The target is a DsrE family protein from a Chloroflexota bacterium.

Target sequence: MHLVLCLLSGPRSEGAHTVKALATAALEGGHRVSVFLAGDGTGHGETLAPLRQAGARVVGCSADAAVRGWDRPGMPGRGSFVDLGEMAADADHLLVF

Starting minibinder: MRADVEVKNDILRIDIDRSDGSKETFERDLSKVSDDSKAMAVLILKFIFEGMVNTLIIFLPEGIVITAIRKGDDVEVRIEQN

Predicted structure:
Amino acid sequence: MHLVLCLLSGPRSEGAHTVKALATAALEGGHRVSVFLAGDGTGHGETLAPLRQAGARVVGCSADAAVRGWDRPGMPGRGSFVDLGEMAADADHLLVF
Amino acid sequence: MRADVEVKNDILRIDIDRSDGSKETFERDLSKVSDDSKAMAVLILKFIFEGMVNTLIIFLPEGIVITAIRKGDDVEVRIEQN
């Protein structure tokens, strides 16, 4: 199973906590997890490093980050909504927070 | 099937022309949802209608949940608020 989680809300949101919990559980169950960061979600820098170390693919919209002043080298996997579309085409489920 | 998705005057509107010729409209007041979240919800909703994904669930503030599931050439939509 491939689960794609799109995170629109910032680092302190309830949605961010839910994404981390779902991603952790899915990875422990042996499933593939991709996380796409958009909008305010592009503010998630090192807070998602444990998910990447556990095997999740993490990609963020560099345009959204740049608009918010977060376009910096520390941003996980720089990308765009094209990457989300490619993830979604390979996904069983797309959940947006 | 064809679908149009927009937000106008804080109202999300999804118009569906189904493959059997029938028409359906879904509306939801998103006045308590930020403008950025509204715009991104519209963009992401188009993924299911453009066939890029088969299952989509969007969780919005105020307990609003949008579920869209592709079944063949049509998409079933449900908007709930808890």
């Amino acid at each position: 199973m491939h689960l794609v989680l799109c995170l629109l809300s910032g680092p302190r949101s309830e949605g961010a906590h839910t994404v981390k919990a779902l991603a952790t559980a899915a990875l422990e169950g042996g499933h593939r997890v991709s996380v796409f960061l958009a909008g305010d979600g592009t503010g998630h820098g090192e807070t998602l490093a444990p998910l990447r170390q556990a095997g999740a693919r993490v990609v963020g919209c560099s345009a959204d980050a740049a608009v918010r002043g977060w376009d910096r080298p520390g941003m996980p996997g720089r990308g765009s909504f094209v990457d989300l579309g490619e993830m979604a085409a390979d996904a069983d489920h797309l959940l947006v927070f | 099937m064809r679908a149009d998705v927009e937000v106008k005057n804080d109202i999300l509107r999804i118009d569906i022309d189904r493959s059997d010729g029938s028409k359906e409209t879904f509306e939801r007041d998103l006045s308590k949802v930020s403008d950025d979240s509204k715009a991104m919800a519209v963009l992401i909703l188009k993924f299911i209608f453009e066939g890029m994904v088969n299952t989509l669930i969007i969780f919005l503030p105020e307990g609003i949940v949008i579920t869209a599931i592709r079944k063949g050439d049509d998409v079933e939509v449900r908007i709930e608020q808890n």

Every structure and effect described here is computed, and none rests on a binding measurement.

The first step, F47I/L56Q, is predicted to diminish binding, so the starting design remains the incumbent. The binder's Phe47, on helix 1, lies against the target's Leu84 and Gly85, while its Leu56, on strand 4, meets target Leu94. The mutant cannot be placed reliably, but a smaller side chain at one hydrophobic contact and a polar one at the other could both cost something.

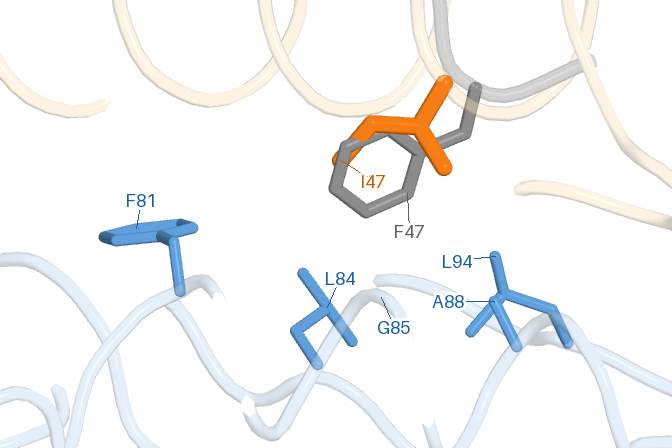
F47I near target Leu84 and Gly85, with the old side chain gray, the new one orange and target residues blue. Dashes in these pictures mark polar contacts in a single prediction; some don't hold up in repeat predictions, and the text doesn't count them.

I44N/F59Y leaves predicted binding about where it was, and is not kept. In the incumbent, helix residue Ile44 touches the target's Val96, and strand residue Phe59 rests on target Phe97. Both mutations add polarity, but the mutant's placement is too uncertain to show how it is accommodated.

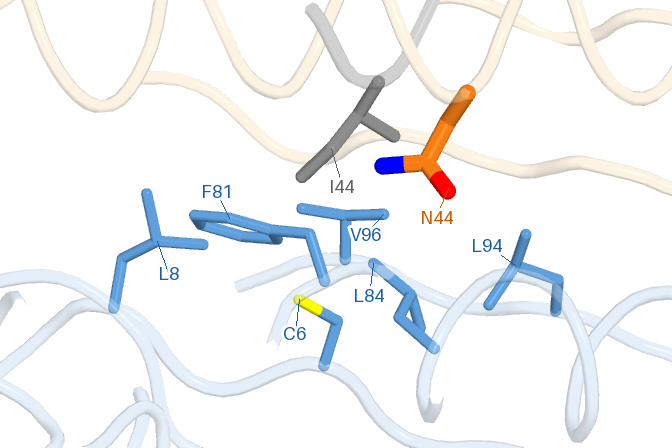
I44N with target Leu84, Leu94 and Val96.

M52R/F59Y is also predicted to make little difference, and the incumbent stays. In the binder's loop, Arg52 only grazes the target's Gly85, Ala88 and Ala89, as methionine did, though nearby Val53 loses target Ala88. Tyr59 keeps both the Phe97 contact and the backbone hydrogen bond to target Val96, suggesting room for a hydroxyl on this ring.

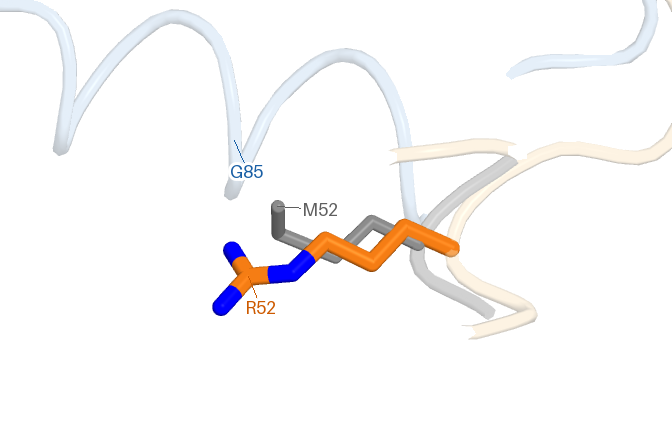
M52R beside target Gly85.

With D36W/L56M, expected binding again holds steady, and neither mutation is adopted. On helix 1, Asp36 gives up a salt bridge to the target's Arg68, and tryptophan leans on target Gly39 and Asp64 instead. Binder Met56 still meets Leu94. Elsewhere, the binder's Met40 loses target Leu8, Ala38 and Gly39, while Val53 gains target His93. Gains and losses may roughly cancel.

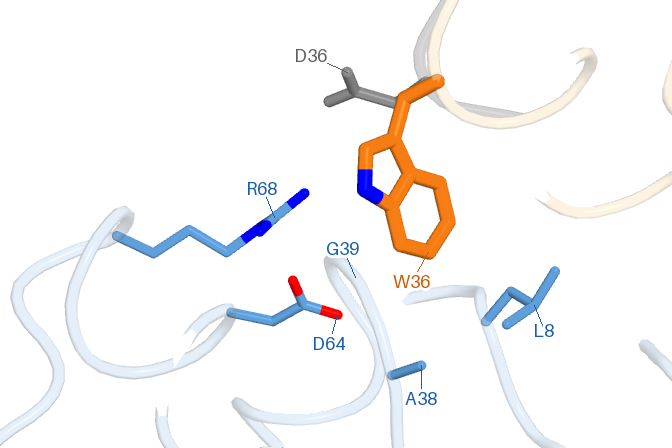
D36W among target Gly39, Asp64 and Arg68.

V53P/T55D is predicted to diminish binding and is dropped. The binder's Val53 normally touches target Ala88 and Leu94, and Thr55 pairs with Leu94 through its backbone. No dependable model of the mutant complex emerges. Proline restricts the loop and aspartate favors strands less than threonine does, so either might disturb the pairing.

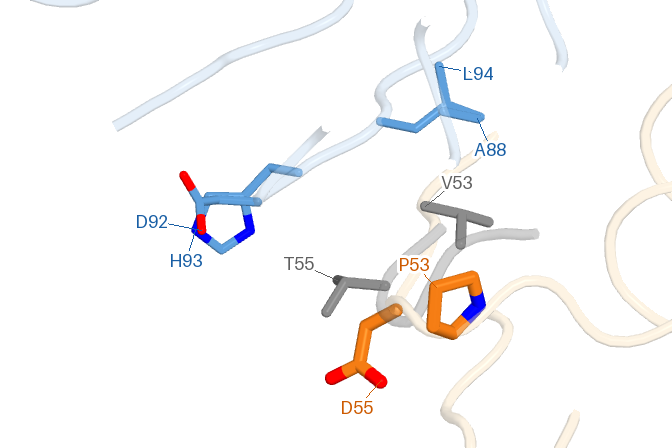
V53P/T55D near target Ala88, Asp92, His93 and Leu94.

Predicted binding diminishes with M40F/F59G, which is also discarded. Binder Met40 fits against the target's Leu8, Ala38 and Gly39, where a rigid ring may be awkward. Glycine at 59 removes the side chain that covered target Phe97. These are inferences, since the mutant's position is unresolved.

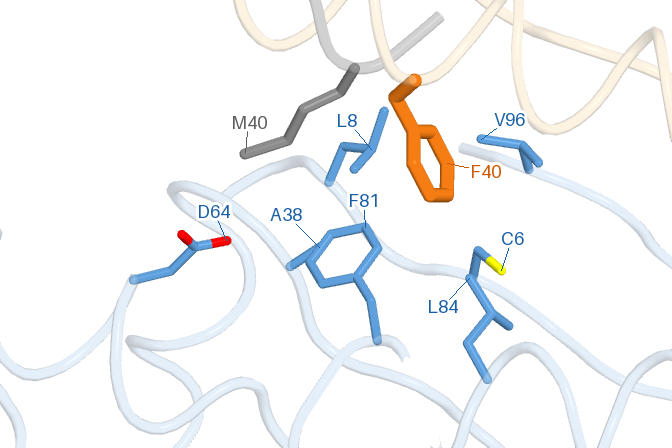
M40F with target Leu8, Ala38 and Phe81.

L56I/I57V is expected to diminish binding, leaving the incumbent in place. Both residues belong to the binder's strand 4, with Leu56 touching target Leu94 and Ile57 making backbone hydrogen bonds to Leu94 and Val96. The substitutions are conservative, and without a trustworthy mutant structure the loss goes unexplained.

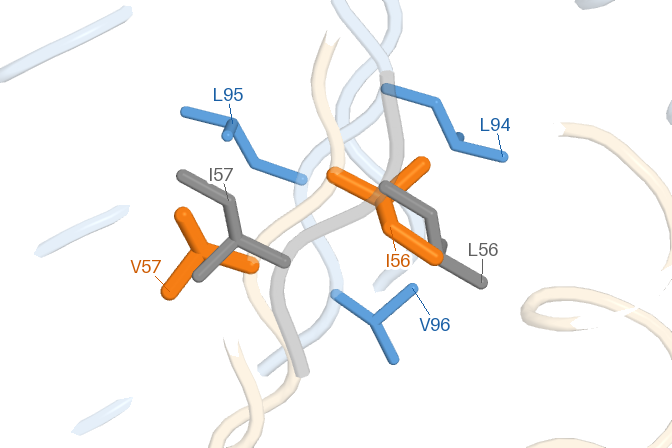
L56I/I57V alongside target Leu94, Leu95 and Val96.

S37Y/T67I is predicted to boost binding greatly and becomes the incumbent. Ser37, on helix 1, had no consistent contact with the target. Tyrosine reaches the target's Leu8 and Ser9, offering a ring for packing and a hydroxyl that bonds to the Ser9 backbone. Position 67, on strand 5, makes no lasting contact before or after. Tyr37 is the likelier source of the gain, though the two are not separated.

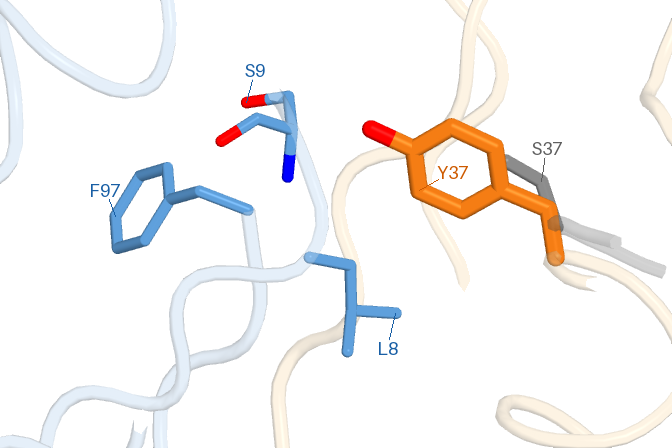
S37Y with target Leu8, Ser9 and Phe97.

Y37G/M52I diminishes predicted binding relative to this new incumbent and is set aside. Glycine forfeits all of the tyrosine's contacts. The binder's residue 52 shifts from target Gly85 to Ala88 and Ala89, and its Ile57 loses target Leu95. Removing the ring is a plausible cause, although Ile52 may contribute.

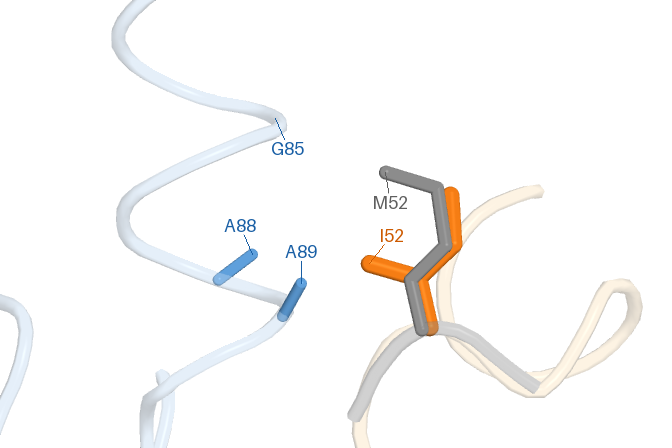
M52I near target Gly85, Ala88 and Ala89.

For L43V/F47Q, the prediction is diminished binding, so the incumbent stands. On helix 1, Val43 still reaches the target's Phe81, as leucine did. Phe47, however, covered target Leu84, Gly85 and Ala88, and glutamine merely brushes the last two. Glycine and alanine leave a shallow, nonpolar surface on the target helix that probably suits a broad ring.

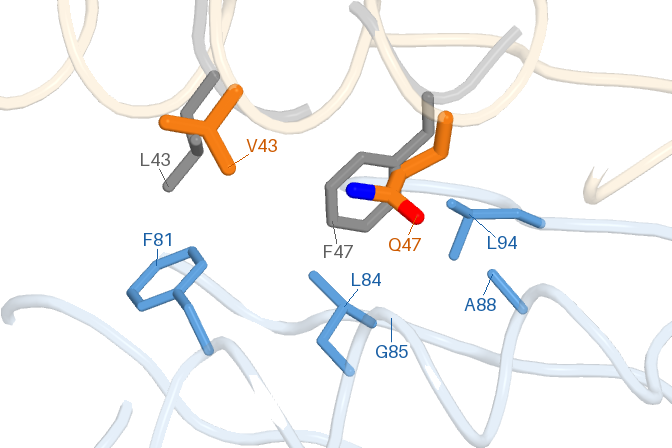
L43V/F47Q facing target Phe81, Leu84, Gly85 and Ala88.

Y37F/F59M is predicted to diminish binding and is not carried forward. Binder Phe37 touches the target's Leu8 and Phe97 but, lacking a hydroxyl, cannot keep the hydrogen bond to Ser9. Binder Met59 retains the contacts with Val96 and Phe97. The missing hydroxyl may matter, as may the loss of an aromatic partner for Phe97 at position 59.

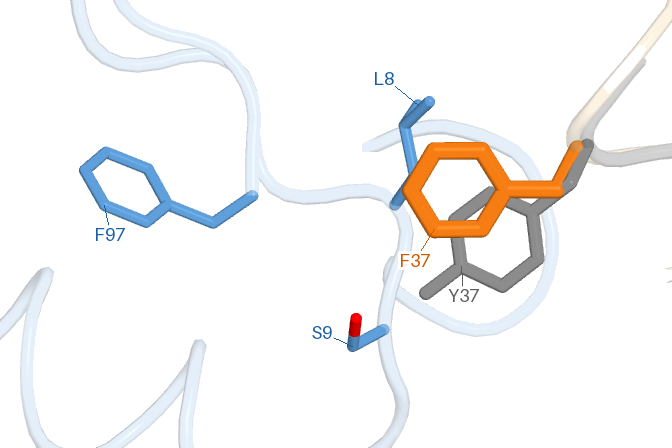
Y37F with target Leu8, Ser9 and Phe97.

Binding is expected to diminish with T55K/L56W, and the pair is rejected. The binder's Lys55 still touches target His93 but loses threonine's backbone hydrogen bond to Leu94, which the bulky Trp56 continues to contact. Helix 1 contacts shift too: Tyr37 and Met40 gain target Val96, and Met40 gains Leu84, while they lose Ser9, Ala38 and Gly39 between them. Poorer strand pairing could explain the decline.

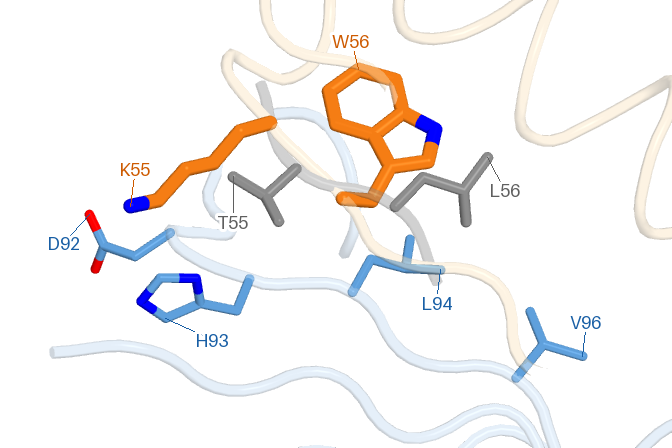
T55K/L56W beside target His93, Leu94 and Val96.

D36L/I57T is predicted to diminish binding sharply, and the incumbent is retained. Binder Leu36 touches target Gly39 but cannot form the salt bridge to Arg68. Thr57 keeps its backbone bonds yet loses isoleucine's contact with target Leu95. The binder's Tyr37 also leaves Ser9, and Met40 leaves Ala38 and Gly39. Since the salt bridge was lost earlier without a net penalty, the smaller, polar residue at 57 is a reasonable suspect.

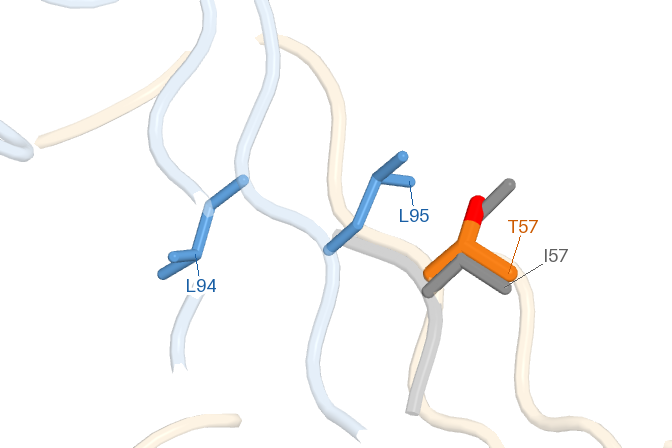
I57T next to target Leu94 and Leu95.

I44A/E62G is predicted to give binding a large boost and takes over as the incumbent. Binder Ile44 pressed against the target's Leu84 and Val96, whereas alanine only skims Leu94 and Val96. Loop position 62 has no persistent target contact in either form. The binder's Met40 trades target Ala38 and Gly39 for Cys6, Tyr37 leaves Ser9, and Asp36 reaches Gly39 while coming close to the like-charged Asp64. A smaller residue at 44 may let the helix settle better, but glycine could also help by relaxing its loop.

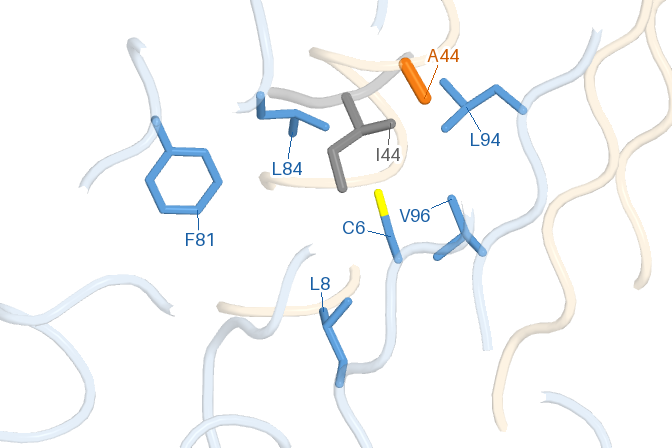
I44A amid target Cys6, Leu84, Leu94 and Val96.

V53N/I57M leaves predicted binding essentially unchanged and is not adopted. Binder Val53 touched the target's Ala88, Ala91 and Leu94. Asparagine instead hydrogen-bonds to the backbones of the two alanines, apparently a fair exchange. Met57 preserves the strand's backbone bonds to target Leu94 and Val96.

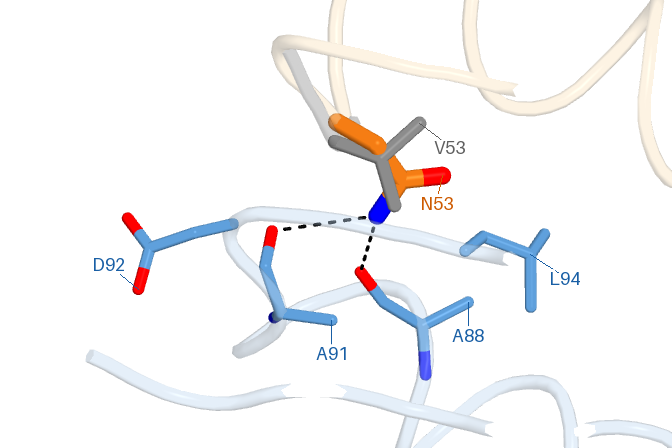
V53N with target Ala88, Ala91 and Leu94.

F47Y/N54L has little effect on expected binding, so the incumbent holds. Binder Tyr47 stays on the target's Leu84 and Ala88, though not Gly85, consistent with a preference for a ring here. Loop residue 54 bonds to target Asp92 through its backbone, which leucine does as well as asparagine.

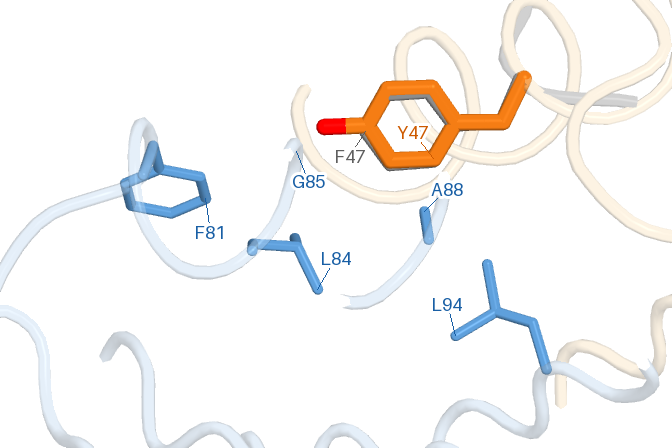
F47Y against target Leu84, Gly85 and Ala88.

The best design carries S37Y/I44A/E62G/T67I. It is predicted to bind far better than the starting design, with a confidently modelled interface.

Final sequence: MRADVEVKNDILRIDIDRSDGSKETFERDLSKVSDDYKAMAVLALKFIFEGMVNTLIIFLPGGIVIIAIRKGDDVEVRIEQN

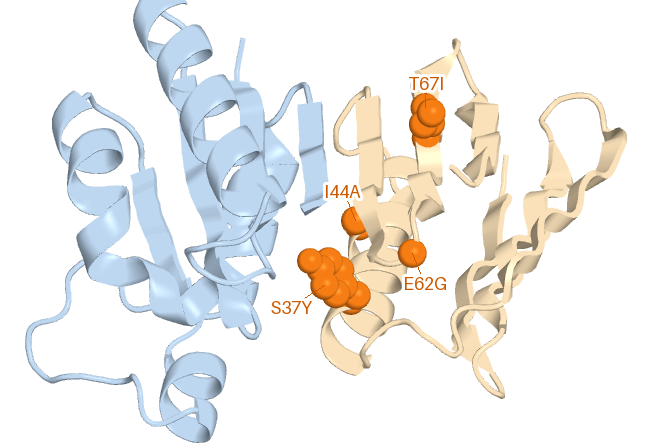
The final complex, with the target pale blue, the binder pale orange and the side chains that differ from the start as orange spheres.

The predictions favor a binder that pairs a strand with the target and lays a helix alongside. Binder residues 54, 55, 57 and 59 make backbone bonds to the target's Asp92, Leu94 and Val96. Favored side chains are threonine at 55 beside target His93, leucine or methionine at 56 against Leu94, isoleucine or methionine at 57, and an aromatic ring at 59 against Phe97. Binder Ile58 covers Val96, and the loop tolerates valine or asparagine at 53.

On the helix, the predictions favor tyrosine at 37, which ends up touching target Leu8 and Phe97 and bonding to the Phe97 backbone. They also favor flexible methionine at 40 among the target's Cys6, Leu8, Phe81, Leu84 and Val96, a small residue at 44, and an aromatic ring at 47 over Leu84 and Ala88. Binder Leu43 meets Phe81, and Asp36 pairs with Arg68.

Because every mutation came with a partner, the cautions are tentative. The predictions disfavor removing the rings at 37, 47 or 59, placing proline at 53 or a charge at 55, and putting small or polar side chains at 56 and 57.